The target is ribosome-binding factor A from the Terrabacteria group: MKPKQAEIAVARTLTAAIAELKDPRVPLIVTVERVQISPDLTQAKVFVSSLGEVAPLLEALQHARGHLQREVARALNLRRTPVLEFLEAGQSPFA

The starting binder is a 121-residue nanobody: EVQLVESGGGTVQPGGSLRLSCEVSGTFISILALGWDRQAPGKQRELVATIDSDDNTNYADSVKGRFAISRDKDKNTVYLEMNNLKPEDTAVYYCDVFYRDLRTGAYRISWGQGTQVTVSS

Computed backbone of the complex, before any changes:
Amino acid sequence: MKPKQAEIAVARTLTAAIAELKDPRVPLIVTVERVQISPDLTQAKVFVSSLGEVAPLLEALQHARGHLQREVARALNLRRTPVLEFLEAGQSPFA
Amino acid sequence: EVQLVESGGGTVQPGGSLRLSCEVSGTFISILALGWDRQAPGKQRELVATIDSDDNTNYADSVKGRFAISRDKDKNTVYLEMNNLKPEDTAVYYCDVFYRDLRTGAYRISWGQGTQVTVSS
């Protein structure tokens, strides 16, 4: 699987899975802005934003990390679960 | 907004075939991938197949060799050809669109209302 293809698949999976989380710290509108996946598909940085405060969102995503990692591994049919790191998207999305 | 219109579900005997279709429409979107998910009673929704904008496909292990996803770029339509159907394929099938909202830059996913597929003797 090519890295770009994997990034799209990870972004799709996370967009769907985050929308279904029940944690009250997850705001109604959460945006997955960007996904950067390592060439060997073992690590992924996930940049998120929301209309509300990002810190509670990041805490909720970290709490759900095991679940989200399992969803990604299942969707990409990977032998190992990629490690997800959740980050705030920042002010300059083009850097 | 994004709209998805599914068709082609129904009841067939084991070994039979069905072809699902889904028309996707919307403004200010850039479609990144189209797909099919399914949910059987009492089970979690599972991804069945995806096709991206470069026509790369991916399939669940349970359907490889039996199902084929394809699309018509001119109509924004995605298809699922299901062959050699088995009782365990019985589920509600949902098409999905994964896209970038061009006004916000955000990744978004939308699902249709679903079409029932039943495989029984």
């Amino acid at each position: 699987m090519k890295p770009k293809q994997a990034e799209i698949a990870v972004a799709r999976t996370l967009t769907a899975a985050i929308a279904e989380l029940k944690d009250p710290r997850v705001p109604l509108i959460v945006t997955v802005e960007r996904v950067q996946i390592s060439p060997d598909l073992t690590q992924a940085k996930v940049f998120v934003s929301s209309l509300g405060e990002v810190a509670p969102l990041l805490e909720a995503l970290q709490h759900a990390r095991g679940h989200l990692q399992r969803e990604v591994a299942r969707a990409l049919n990977l032998r190992r679960t990629p490690v997800l790191e959740f980050l705030e998207a920042g002010q300059s999305p083009f850097a | 907004e994004v709209q998805l219109v599914e068709s082609g579900g129904g009841t067939v005997q084991p070994g039979g075939s069905l072809r699902l279709s889904c028309e996707v429409s919307g403004t200010f979107i850039s479609i990144l991938a189209l797909g099919w998910d399914r949910q059987a009673p009492g089970k979690q929704r599972e991804l069945v197949a995806t096709i991206d904008s470069d026509d790369n496909t991916n399939y669940a292990d349970s359907v490889k060799g039996r199902f084929a996803i394809s699309r018509d770029k001119d109509k924004n339509t995605v298809y699922l050809e299901m062959n050699n159907l088995k009782p365990e394929d019985t589920a509600v099938y949902y098409c999905d669109v994964f896209y970038r909202d061009l006004r916000t830059g955000a990744y978004r996913i939308s699902w249709g209302q679903g079409t029932q597929v039943t495989v029984s003797s």

The site spans a helical face of the target, including Gln5, Ile8, Ala11, Arg12, Thr15 and Ala16, a neighbouring strand from Thr31 to Val35, and the loop residue Asn77. Numbering is sequential along each chain and follows no antibody scheme. All structures and binding outcomes here come from computation, not experiment.

In the starting binder, framework Asp37 and CDR3 Asp96 form salt bridges with target Arg12. Binder Phe98, Ile109 and Trp111 cover the helix, while Ala106 and Tyr107 meet the strand. Binder Asn56 rests against target Gln5, and binder Asp61 hydrogen-bonds to target Asn77. Each variant is compared with its parent, the best design up to that point.

For the binder carrying Y59F+Y107F, predicted association with the target is favored over the starting design. In CDR2, Tyr59 has no stable contact, whereas Phe59 makes a backbone hydrogen bond to target Asn77. In CDR3, Phe107 keeps the packing against target Ala11 and Val32 and adds Glu33, but loses the backbone hydrogen bond to Val32. Both mutations remove only a hydroxyl, so the backbone changes probably reflect small shifts in position. This variant becomes the parent.

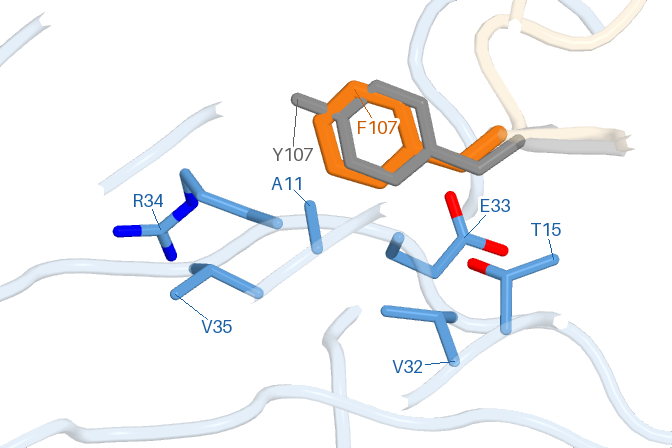
Y107F is shown with the old side chain in gray, the new one in orange, and target Ala11, Thr15 and Val32 to Val35 in blue. Dashes in these pictures mark polar contacts in a single prediction; the text counts only contacts that most of the models share.

In the A106G+F107Y variant, the modelled interaction is strengthened. Gly106 gives up the packing of alanine against target Thr31 and only grazes the strand. The restored Tyr107 regains its backbone bond to target Val32 and reaches Arg34, while binder Arg100 gains a hydrogen bond to the backbone of target Glu33. Glycine's flexibility may let CDR3 settle along the strand. Both mutations are carried forward.

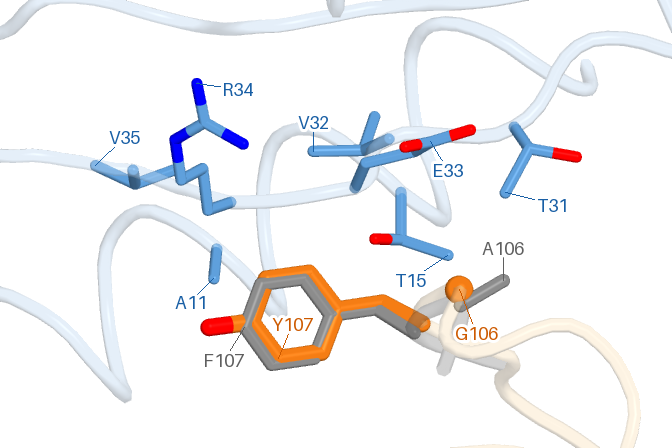
A106G+F107Y is shown with target Ala11, Thr15 and Thr31 to Val35.

R103L+Y107D gives a much worse predicted binder. The variant cannot be placed reliably on the target, so its contacts are unknown. In the parent, Arg103 has no lasting contact, but Tyr107 lies against target Ala11 and Val32 to Arg34. Replacing that ring with a short, charged side chain is the likelier cause, and the parent is retained.

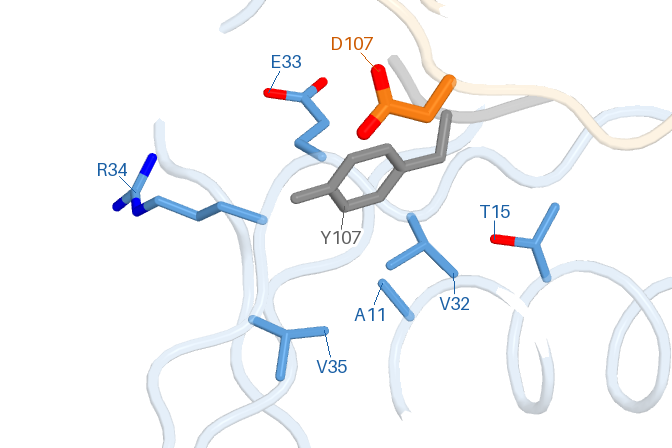
Y107D is laid onto the parent's pose beside target Ala11, Thr15 and Val32 to Val35.

With T50Q+N58P+T104R, predicted binding goes down sharply. Binder position 50 remains marginal to target Arg12, Pro58 loses a faint contact with target Ala75, and Arg104 gains only a glancing one with target Glu33. Elsewhere, binder Asn56, Phe98 and Tyr107 lose their packing against target Gln5, Thr15 and Arg34, respectively. These scattered losses suggest a shifted binder, perhaps because proline constrains the CDR2 backbone. The mutations are dropped.

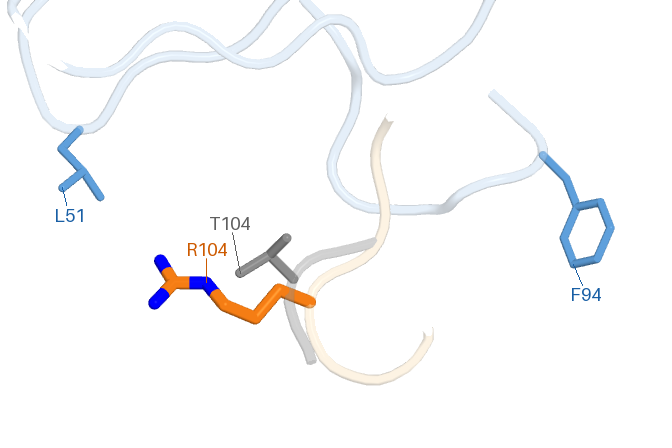
T104R is shown with target Leu51 and Phe94.

Introducing D96Y+F98Q greatly decreases predicted affinity, and no dependable complex emerges. Tyrosine cannot supply the charge that binder Asp96 pairs with target Arg12. Glutamine puts a polar amide where the Phe98 ring covers target Ile8, Ala11, Arg12 and Thr15. Either loss could account for the result, and neither mutation is kept.

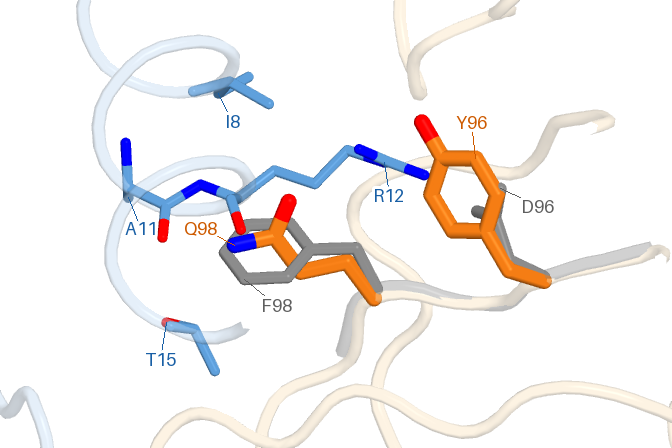
D96Y+F98Q is laid onto the parent's pose beside target Ile8, Ala11, Arg12 and Thr15.

For the binder carrying D55G+T57L+R108K, computed association is favored over the parent. Thr57 only brushes target Gln5, whereas Leu57 makes a backbone hydrogen bond to it, and binder Asp52 now packs against target Ile8. Position 55 still has no steady contact, and Lys108, like the arginine, hardly reaches target Thr15. The gain may therefore come from a better-seated CDR2, although no single mutation can be credited. This variant becomes the parent.

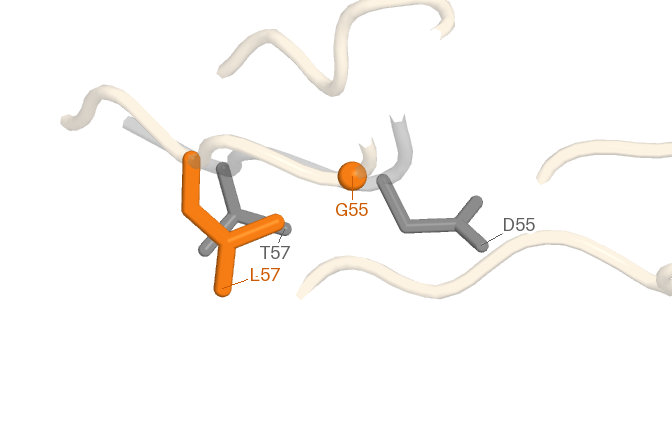
D55G+T57L is shown with no target residue near enough to draw.

In the Y107L+K108Y variant, the predicted interaction is greatly weakened. In the parent, Tyr107 bridges the target's helix, at Ala11 and Thr15, and its strand. Leu107 keeps the backbone bond to target Val32 and the packing against Val32 and Glu33, but loses Ala11, Thr15 and Arg34. Binder Tyr108 only skims target Thr15 and Thr31. Backbone pairing thus seems insufficient without the reach of an aromatic ring, and the parent stands.

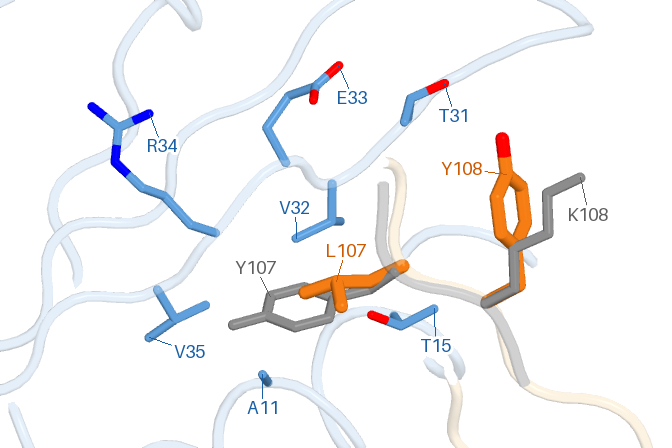
Y107L+K108Y is shown with target Ala11, Thr15 and Thr31 to Val35.

A33S+F98L yields a far worse binder in the model. In CDR1, position 33 stays at the fringe of target Ile8. Leu98 holds target Ile8 and Arg12 but no longer covers Ala11 and Thr15, and the contacts of binder Asp52 and Leu57 also disappear. Leucine is hydrophobic but probably too small to replace the flat ring on this helix. The variant is set aside.

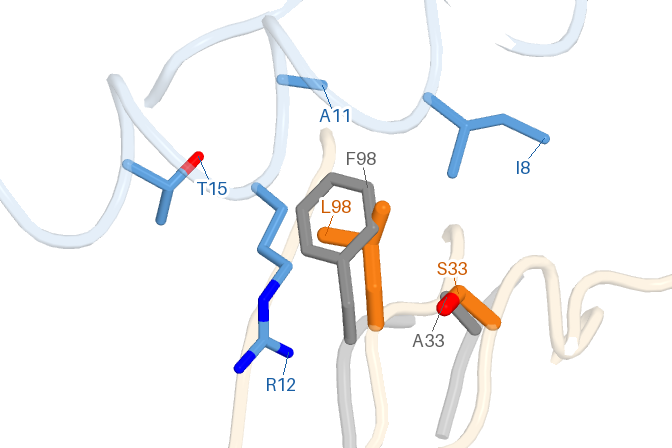
A33S+F98L is shown with target Ile8, Ala11, Arg12 and Thr15.

When D54Q+D96Q+Y107Q is made, expected binding falls steeply, with no reliable binding geometry. In the parent, Asp54 and Asp96 form salt bridges with target Lys4 and Arg12, respectively. Glutamine can hydrogen-bond, but it replaces neither those charges nor the ring of binder Tyr107. The effects cannot be separated, and the parent is unchanged.

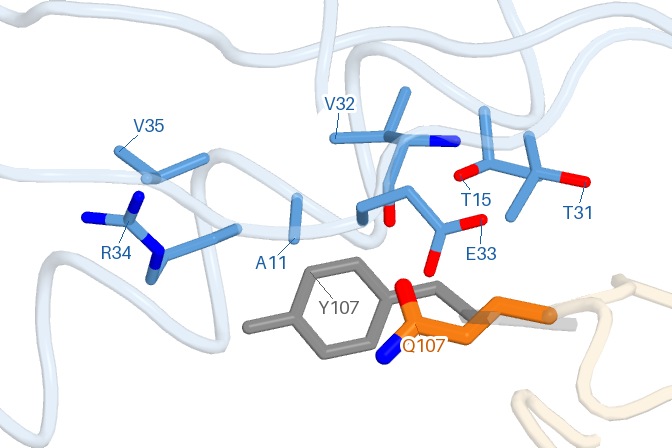
Y107Q is shown with target Ala11, Thr15 and Thr31 to Val35.

Introducing N56S+K108Y strongly decreases computed affinity and leaves the binder's placement uncertain. Serine may be too short to pack against target Gln5 as Asn56 does, while the parent's Lys108 has only slight contact with target Thr15. These modest contacts do not explain so large a loss. Neither mutation is retained.

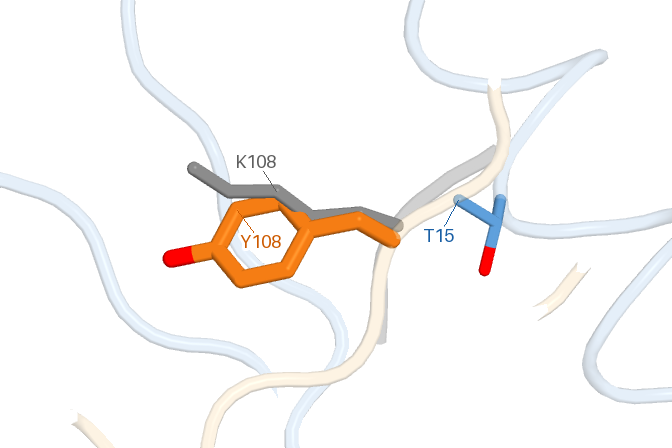
K108Y is laid onto the parent's pose beside target Thr15.

For the binder carrying L57H+I109T, predicted association is heavily disfavored relative to the parent, and no trustworthy pose is found. The parent's Leu57 bonds to target Gln5 through the backbone, and its Ile109 lies across target Arg12, Thr15 and Ala16. The smaller, more polar threonine may cover that patch poorly, though histidine could also disturb CDR2. The parent is kept.

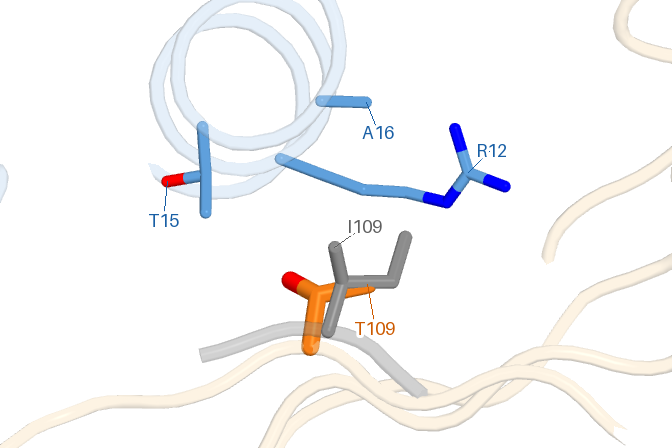
I109T is laid onto the parent's pose beside target Arg12, Thr15 and Ala16.

In the D54R+D96N+I109L variant, the modelled interaction is severely weakened. Arg54 packs against target Lys4, placing like charges together where there was a salt bridge. Asn96 keeps only a hydrogen bond to target Arg12, and Leu109 loses target Thr15. Binder Leu57 and Trp111 also lose their contacts with target Gln5 and Ala16. Poorer charge pairing and looser packing plausibly both contribute, and the variant is discarded.

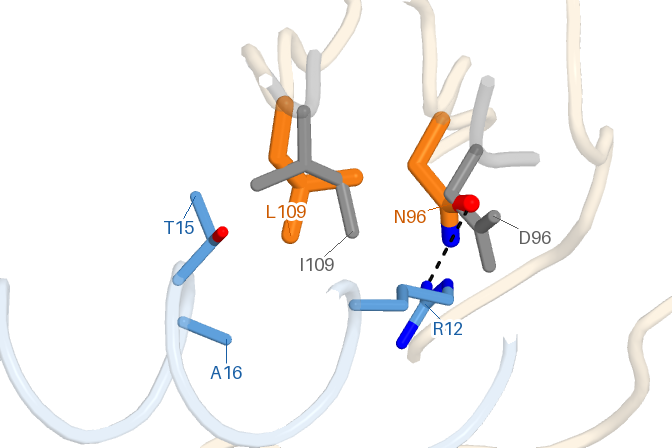
D96N+I109L is shown with target Arg12, Thr15 and Ala16.

F98L+Y107L makes a much poorer predicted binder, without a well-defined complex. It removes both the ring that covers the target helix and the ring that links helix to strand. The result agrees with the reduced packing of each leucine in earlier variants, and the parent remains.

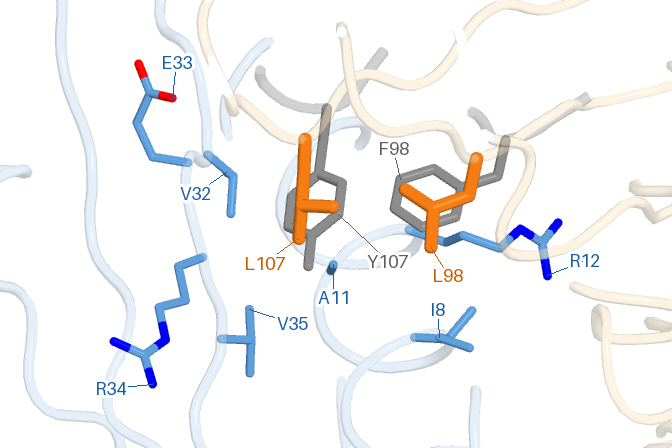
F98L+Y107L is shown with target Ile8, Ala11, Arg12 and Val32 to Val35.

With F98L+G106A, computed binding drops far below that of the parent, and the pose is unresolved. Gly106 makes only light contact with the target strand, and alanine was accommodated there in the starting design. Loss of the Phe98 ring is thus the stronger suspect, although alanine may also restrict the loop. Neither mutation is adopted.

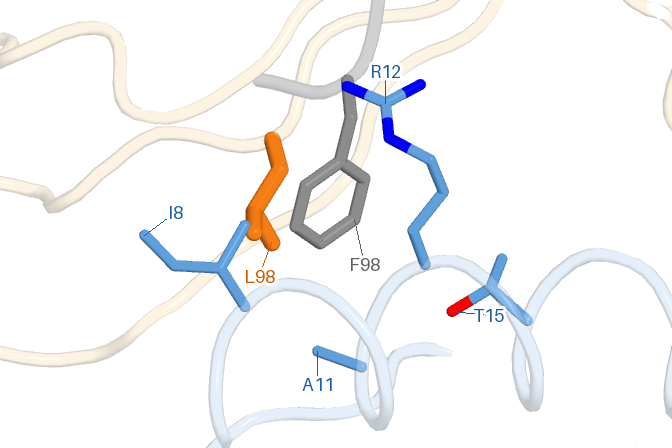
F98L is shown with target Ile8, Ala11, Arg12 and Thr15.

Introducing L32M+D52E greatly lowers predicted affinity. In CDR1, Met32 packs against target Ile8, which Leu32 scarcely reaches, but Glu52 loses the packing of Asp52 against that same residue. Binder Leu57 loses its bond to target Gln5, and binder Tyr107 its contact with target Arg34. The longer side chains may crowd this region and displace the binder. The parent is retained.

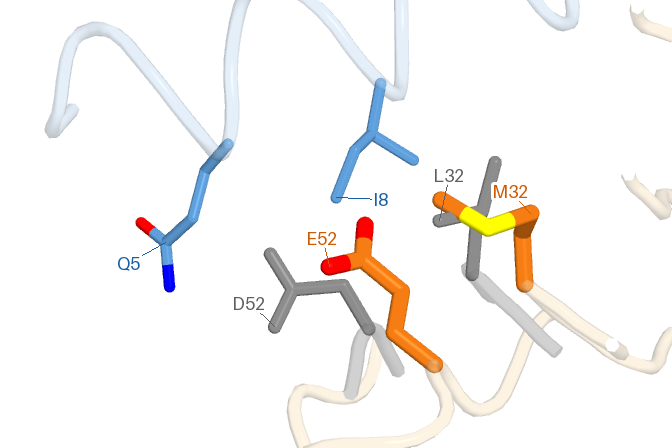
L32M+D52E is shown with target Gln5 and Ile8.

For the binder carrying F98L+I109M, modelled association is strongly disfavored, and its contacts cannot be assigned with confidence. The parent's Phe98 and Ile109 together cover the target helix from Ile8 to Ala16. Both replacements are hydrophobic, which suggests that shape matters here as well. The mutations are not carried forward.

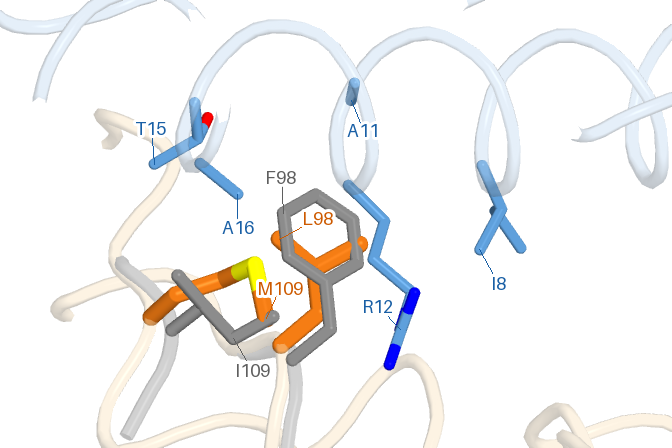
F98L+I109M is shown with target Ile8, Ala11, Arg12, Thr15 and Ala16.

The best design carries D55G+T57L+Y59F+A106G+R108K, has a confidently modelled interface, and is predicted to bind far better than the starting nanobody: EVQLVESGGGTVQPGGSLRLSCEVSGTFISILALGWDRQAPGKQRELVATIDSDGNLNFADSVKGRFAISRDKDKNTVYLEMNNLKPEDTAVYYCDVFYRDLRTGGYKISWGQGTQVTVSS

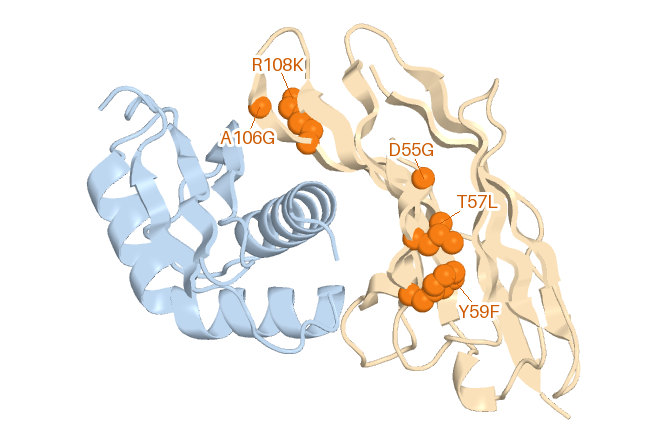
The final complex is shown with the target in pale blue, the binder in pale orange, and side chains that differ from the start as orange spheres.

Because every variant combines mutations, the preferences at individual positions are inferences. The predictions favor an aromatic and hydrophobic centre on the binder: Phe98 over the target helix, Tyr107 spanning helix and strand while pairing with the backbone of target Val32, and Ile109 and Trp111 against target Ala16. Around it they favor acidic side chains, with binder Asp37 and Asp96 at target Arg12 and binder Asp54 at target Lys4. Binder Asp52 and Asn56 supply compact packing against target Ile8 and Gln5.

The predicted gains accompany hydrogen bonds involving backbone, from binder Leu57, Phe59 and Arg100 to target Gln5, Asn77 and Glu33, possibly eased by glycines at binder positions 55 and 106. The binder changes that the predictions argue against are trading the rings at 98 and 107 for leucine or polar residues, neutralizing or reversing the acids at 54 and 96, reshaping Ile109, and lengthening the side chains that face target Ile8.